The site on this putative pre-16S rRNA nuclease from a Chloroflexota bacterium posed a problem of mixed chemistry. Nonpolar side chains on its helices, a strand and nearby loops lay among acidic and basic residues, so a binder had to cover greasy surface while accommodating charges close by. All structures and binding effects described here were predicted by a model, and none was measured in an experiment.

Target sequence: MVGQRVRDRRKRPGRCLGVDFGLARVGLAVSDPERVIASPVKAAATEGALVHIKSLVAERGVTEIVVGVPLHMDGSMSPMGEDALAFVGQLRAVVDIPVFTTDERLSTVEAERALNEVDSPSQRRHRVKGRVDSAAAAIILQTYLDGG

Starting minibinder, 73 residues: EDARRRIRRLIRMIEAVIEAIGGGPRFKIRLVKMKEQHEEIEDEDDIEDFLIYLAILLRRLKRRFRRRRRRRR

This is the structural model for those sequences.
Amino acid sequence: MVGQRVRDRRKRPGRCLGVDFGLARVGLAVSDPERVIASPVKAAATEGALVHIKSLVAERGVTEIVVGVPLHMDGSMSPMGEDALAFVGQLRAVVDIPVFTTDERLSTVEAERALNEVDSPSQRRHRVKGRVDSAAAAIILQTYLDGG
Amino acid sequence: EDARRRIRRLIRMIEAVIEAIGGGPRFKIRLVKMKEQHEEIEDEDDIEDFLIYLAILLRRLKRRFRRRRRRRR
Repeated sequence: MVGQRVRDRRKRPGRCLGVDFGLARVGLAVSDPERVIASPVKAAATEGALVHIKSLVAERGVTEIVVGVPLHMDGSMSPMGEDALAFVGQLRAVVDIPVFTTDERLSTVEAERALNEVDSPSQRRHRVKGRVDSAAAAIILQTYLDGG
Repeated sequence: EDARRRIRRLIRMIEAVIEAIGGGPRFKIRLVKMKEQHEEIEDEDDIEDFLIYLAILLRRLKRRFRRRRRRRR
């Protein structure tokens, strides 16, 4: 077995951190130490996110980061994708662990559809429109850990 | 509290789908960790994020299950 491929993601030591980049907020998720499940954690304002992520890396024993980089439907780089890649570059400059990218994403439409399938009519009527930042980060991370 | 009850219901639904498709040991370990994690989350906003995450996982798992039933036909 060649142990050089990313398919051994679940066997690498330490937690993995997932990031959903946004212009105002950054969604965050952290895996368990065995890299079995992603869990969302509190999102951060994009200003100050590098310091916050560096703190999380140290505090949680994170050894790998994956960042979602959105692309247009045709695969071309969007302005948001360019901003996300700039953030990845900045992040690589302040952490000593690998930072990978992925094009996995979650839309608010998908999140709302998922909730509608499990909520009662009363729960739908009382649902507060929330941010999906850290849920999106958890999906990005979970897909990455599953060998994506 | 209401969010926690909804999470427990979602985990039971996910468990039922995994059982129906014959999920392997990795899915069983994931179920155990899901149950442990929601009990450890104290922040209301983090609980809501976890709820959304689980709803999406259930939806994606159900799509996988539907594809398997179509193949049997």

Each trial mutated the best binder so far, called the parent sequence, and was compared with it.

## Trial 1: position 56

I to A at position 56 shortened a side chain on the binder's third helix that lay against target L106, A111, A114 and I139. The modelled interaction got weaker. Alanine reached only I139, probably leaving this nonpolar patch underfilled.

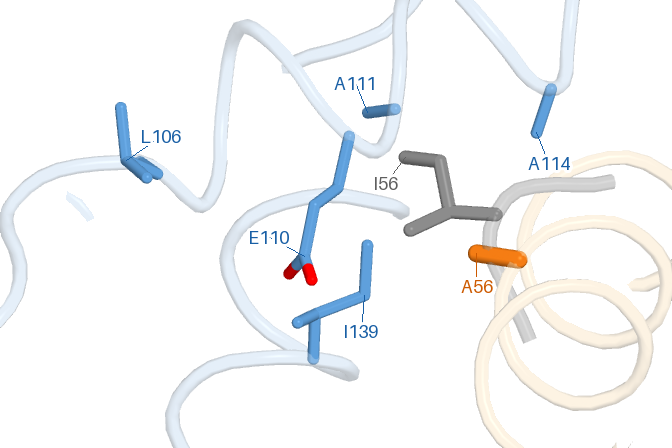
I to A at position 56 near target L106, A111, A114 and I139, with the old side chain gray, the new one orange and target residues blue. The close-ups each come from a single predicted structure, whose polar contacts are dashed; the discussion ignores those that don't recur across predictions.

## Trial 2: position 50

F to Y at position 50 added a hydroxyl to a ring resting on target P40. The variant scored level with the parent sequence and was not kept. Tyrosine also met P40, and its hydroxyl found no partner.

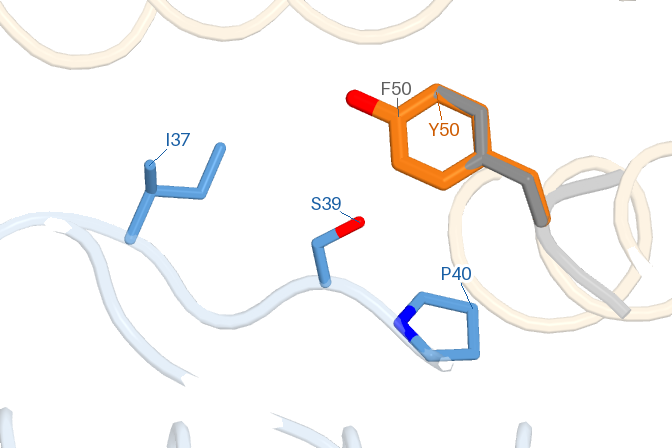
F to Y at position 50, beside target I37, S39 and P40.

## Trial 3: positions 50 and 55

F to L at position 50 came with A to L at position 55. The old residues touched target P40 and A114, respectively. By the model, the variant was far less likely to bind, and it could not be placed reliably. Loss of the ring or crowding at 55 could have been responsible.

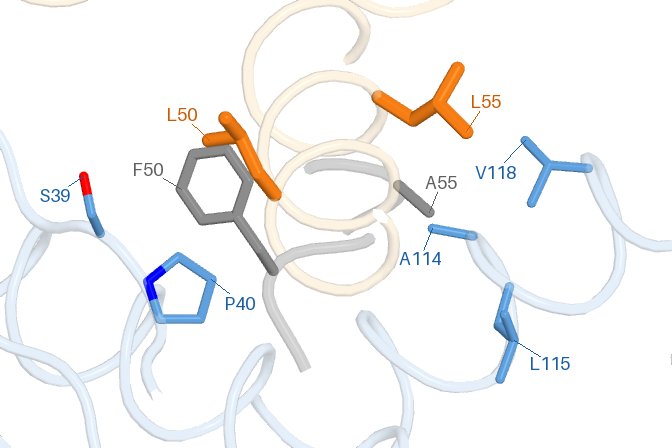
F to L at 50 and A to L at 55, with target P40, A114 and V118.

## Trial 4: position 9

R to M at position 9, on the first helix, replaced a hydrogen-bond donor to the backbone of target V118. Predicted binding was essentially unchanged, and the parent sequence stayed. Methionine made no lasting contact, but binder R6 now bonded to that backbone, perhaps compensating.

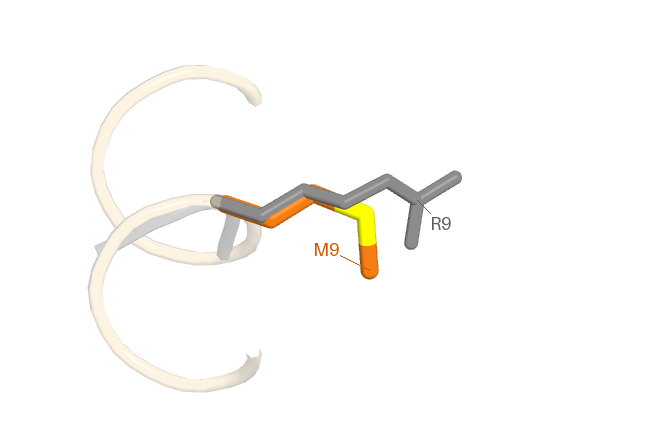
R to M at position 9, with the old binder superimposed on the new pose and no target residue near enough to draw.

## Trial 5: position 46

D to I at position 46, early in the third helix, removed a hydrogen bond to the backbone of target K42. The modelled interaction got stronger, and the variant became the parent sequence. Isoleucine lay across target P40, V41 and K42. Covering their hydrocarbon surface was apparently worth more than the polar contact.

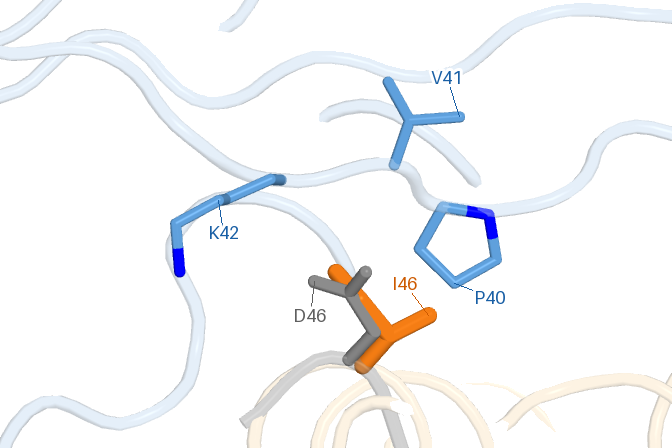
D to I at position 46, beside target P40, V41 and K42.

## Trial 6: position 53

Y to G at position 53 deleted a side chain that touched target A138 and I139 and hydrogen-bonded to Q142 and the A38 backbone. The variant scored far below the parent sequence, with no dependable binding geometry. Glycine probably left a central cavity and may also have loosened the helix.

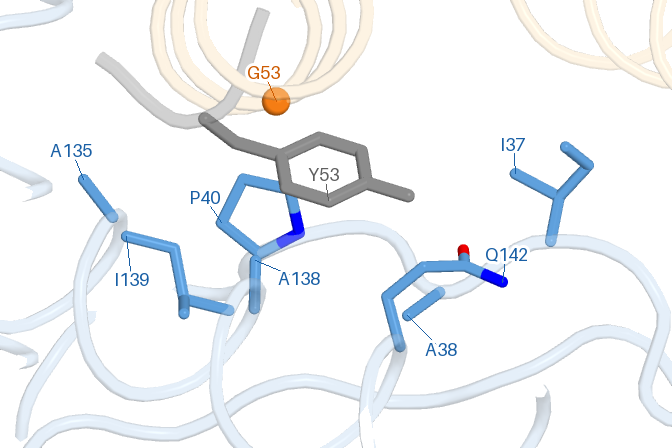
Y to G at position 53, among target A38, A138, I139 and Q142.

## Trial 7: position 49

D to Y at position 49 replaced a small acid sitting against target P40 and S134. The model judged binding much less likely and settled on no trustworthy arrangement. A rigid ring may have been too bulky for this space.

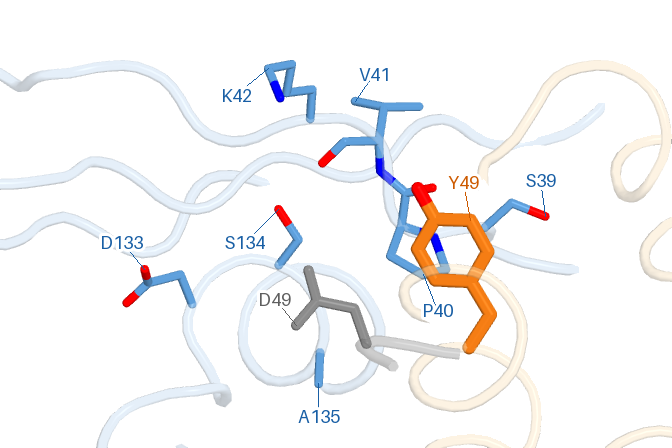
D to Y at position 49 near target P40, S134 and A135, with the variant superimposed on the earlier design's pose.

## Trial 8: position 30

R to E at position 30 reversed a charge on the second helix, where arginine touched target I37 and formed a salt bridge with D146. The variant scored about the same and was set aside. Glutamate met target V36 and I37 but approached the like-charged D32, while binder K33 lost its salt bridges. New contacts from binder R26 and F27 to target V36 may have offset this.

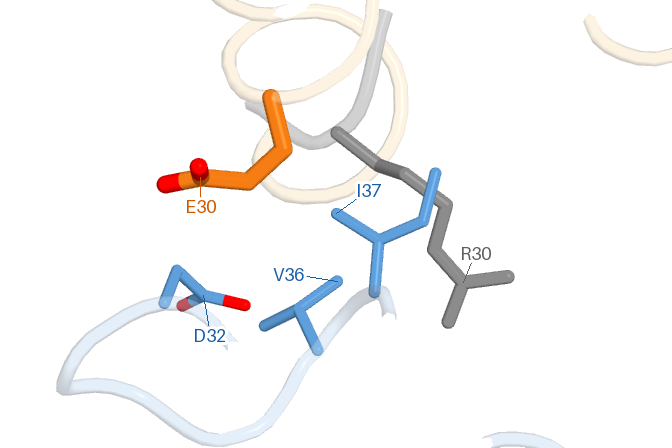
R to E at position 30 near target D32, V36 and I37, with the old binder superimposed on the new pose.

## Trial 9: positions 55 and 60

A to Q at position 55 was paired with R to Y at position 60. Alanine had touched target A114, and arginine had formed salt bridges with target E104 and E110. The modelled interaction became much weaker. Glutamine met target V118 instead, while tyrosine only grazed D146. Lost charge pairing, added bulk at 55, or both could explain the drop.

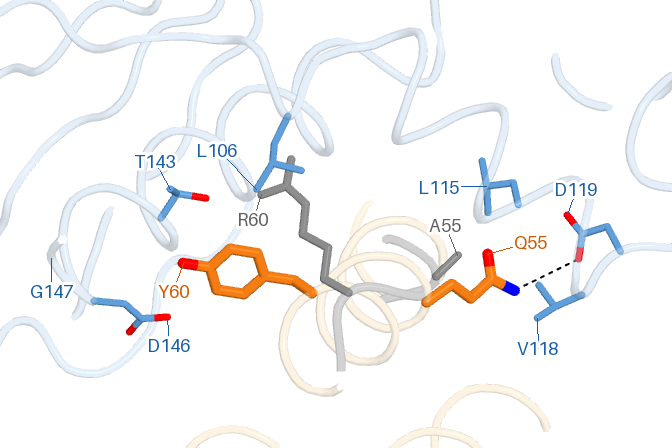
A to Q at 55 and R to Y at 60, with target L115, V118, T143 and D146.

## Trial 10: position 6

R to Q at position 6 neutralized a first-helix residue that paired with target D119 and touched Q123. Predicted binding hardly moved, so the parent sequence stood. Glutamine held no persistent contact, suggesting that this peripheral salt bridge contributed little.

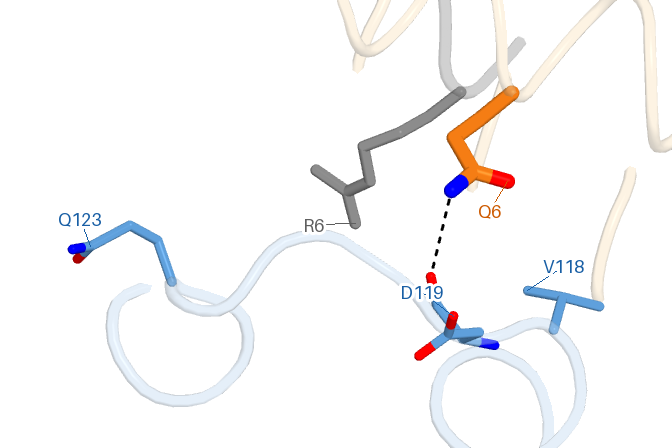
R to Q at position 6, near target V118, D119 and Q123.

## Trial 11: positions 9 and 52

R to I at position 9 accompanied I to G at position 52. Arginine had only brushed target V118, whereas isoleucine nestled against target L115, V132 and A135. The variant scored far below the parent sequence, and its placement was uncertain. Since position 9 had tolerated methionine, the missing nonpolar side chain at 52 was the likelier cause, though it was not tested alone.

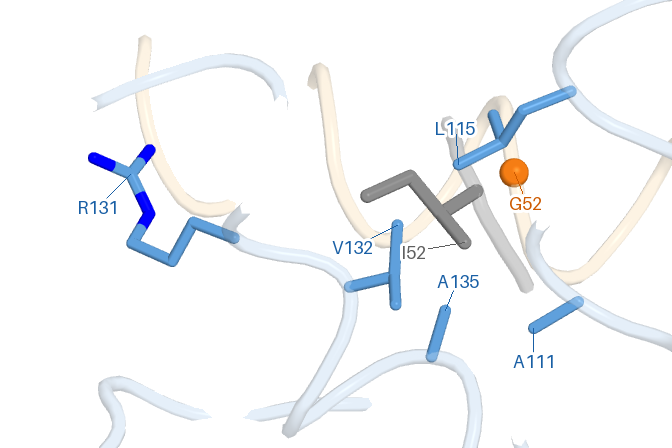
I to G at position 52, among target L115, V132 and A135.

## Trial 12: positions 46 and 55

I to Q at position 46 came with A to Y at position 55. Isoleucine had covered target P40, V41 and K42, and alanine had met A114. Binding became far less likely, by the model. Glutamine touched target V41 and hydrogen-bonded to the P40 backbone, while tyrosine contacted A114 and V118 and hydrogen-bonded to E117. These new bonds may not have made up for reduced nonpolar cover at 46 or extra bulk at 55.

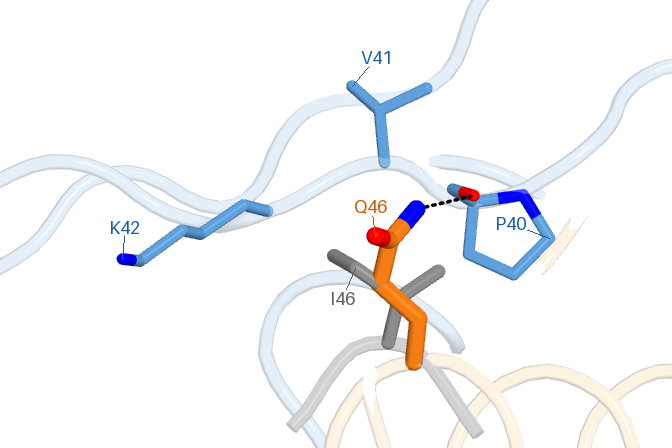
I to Q at position 46, beside target P40, V41 and K42.

## Trial 13: positions 6 and 60

R to H at position 6 and R to L at position 60 replaced the binder's salt-bridge partners for target D119 and for E104 and E110, respectively. The modelled interaction got much weaker. Histidine skimmed target V118, and leucine found no stable contact. The earlier tolerance of glutamine at 6 pointed toward the lost charge at 60, without proving it.

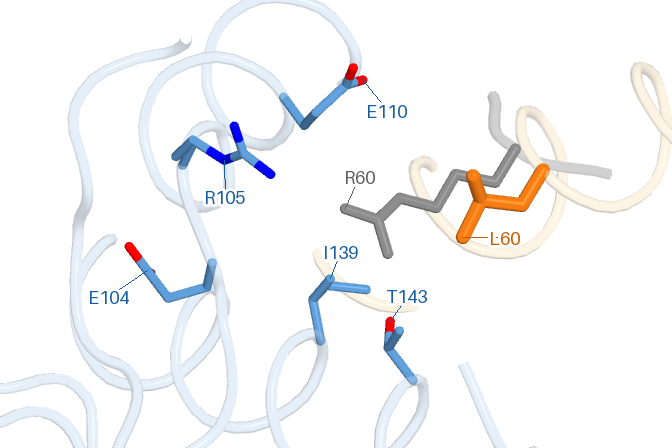
R to L at position 60, near target E104, E110 and T143.

## Trial 14: position 53

Y to F at position 53 removed the hydroxyl from a residue that hydrogen-bonded to target Q142 and the A38 backbone and touched A138 and I139. The variant scored above the parent sequence and replaced it. Phenylalanine fitted against target I37, A38, A138, I139 and Q142. Together with the glycine result, this suggested that the pocket needed the ring, while the hydroxyl's bonds did not repay the cost of taking it out of water.

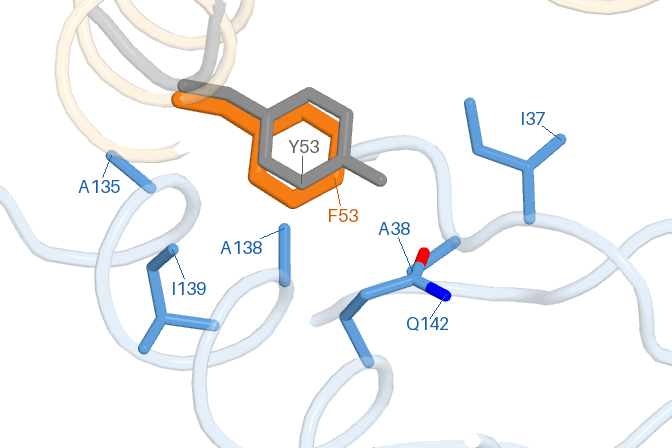
Y to F at position 53, among target I37, A38, A138, I139 and Q142.

## Trial 15: positions 49 and 56

D to Q at position 49 was combined with I to V at position 56. Aspartate had touched target P40 and S134, and isoleucine had touched L106, A111, A114 and I139. The modelled interaction strengthened, and both mutations entered the parent sequence.

Glutamine contacted target P40 and V132 and hydrogen-bonded to the backbones of R131, S134 and A135. Slimmer than tyrosine and able to donate hydrogen bonds, it plausibly suited this start of a target helix. Valine met target E110, A114 and I139, retaining more cover than alanine had. Neither mutation could be credited alone.

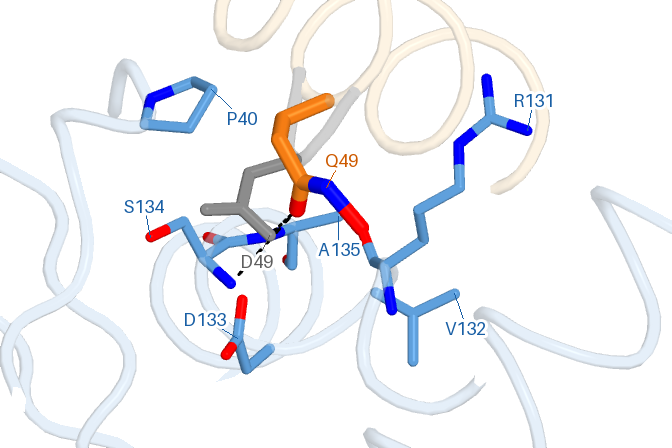
D to Q at position 49, beside target P40, R131, V132, S134 and A135.

## Trial 16: position 6

R to Q at position 6 was tried on the updated parent sequence, where arginine paired with target D119 and hydrogen-bonded to the V118 backbone. The variant scored about level and was not adopted. Glutamine made only glancing contact with V118, again suggesting that these edge interactions were dispensable.

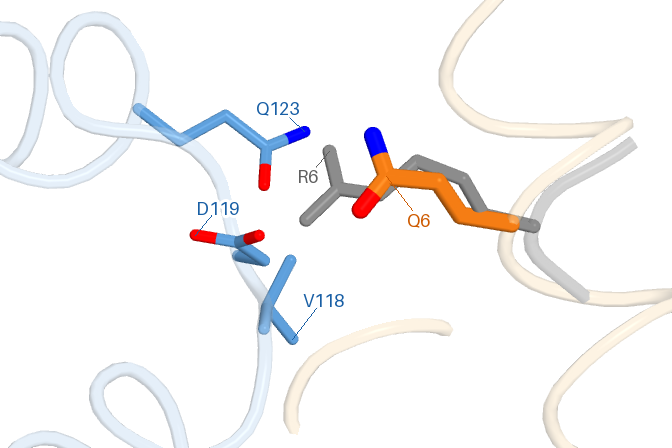
R to Q at position 6, with target V118, D119 and Q123.

## Trial 17: position 46

I to M at position 46 exchanged the branched side chain on target P40, V41 and K42 for a linear one. By the model, the variant was less likely to bind. Methionine touched the same residues, so its contacts did not explain the decline, although its greater flexibility may have carried a cost.

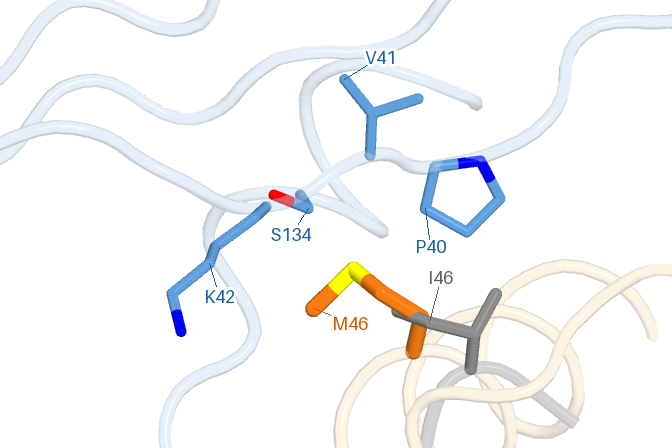
I to M at position 46, near target P40, V41, K42 and S134.

## The resulting design and its site

The best design came from trial 15 and carried D to I at position 46, D to Q at 49, Y to F at 53 and I to V at 56. It scored far above the start, with a confidently predicted interface.

Final sequence: EDARRRIRRLIRMIEAVIEAIGGGPRFKIRLVKMKEQHEEIEDEDIIEQFLIFLAVLLRRLKRRFRRRRRRRR

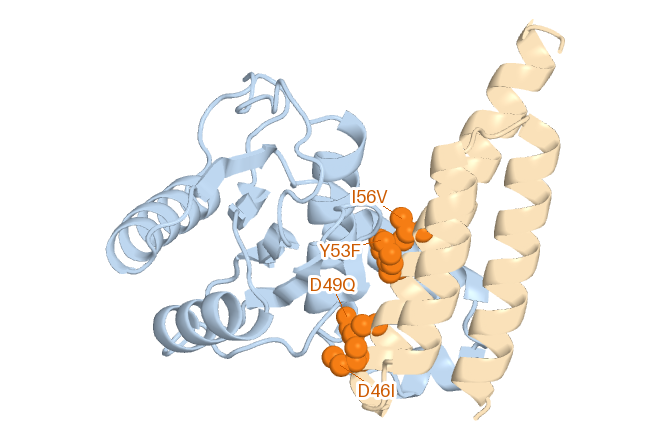
The final complex, with the target pale blue, the binder pale orange and side chains that differ from the start as orange spheres.

The predictions favored an interface carried by the binder's third helix. They preferred isoleucine at 46 over target P40 to K42, and phenylalanine at 53 between target I37, A38, A138 and I139. A branched nonpolar residue suited 56, near target A114 and I139, and probably 52, near L115 and A135. On evidence from paired mutations, they also favored glutamine at 49 to meet the target backbone and arginine at 60 beside target E110. Position 50 accepted either aromatic residue tried, and positions 6, 9 and 30 tolerated single substitutions.

The predictions argued against glycine or alanine in the nonpolar core and against a bulky ring at 49. Every variant that enlarged binder A55 also fared much worse in the model, though always alongside another mutation, so alanine remained the cautious choice there.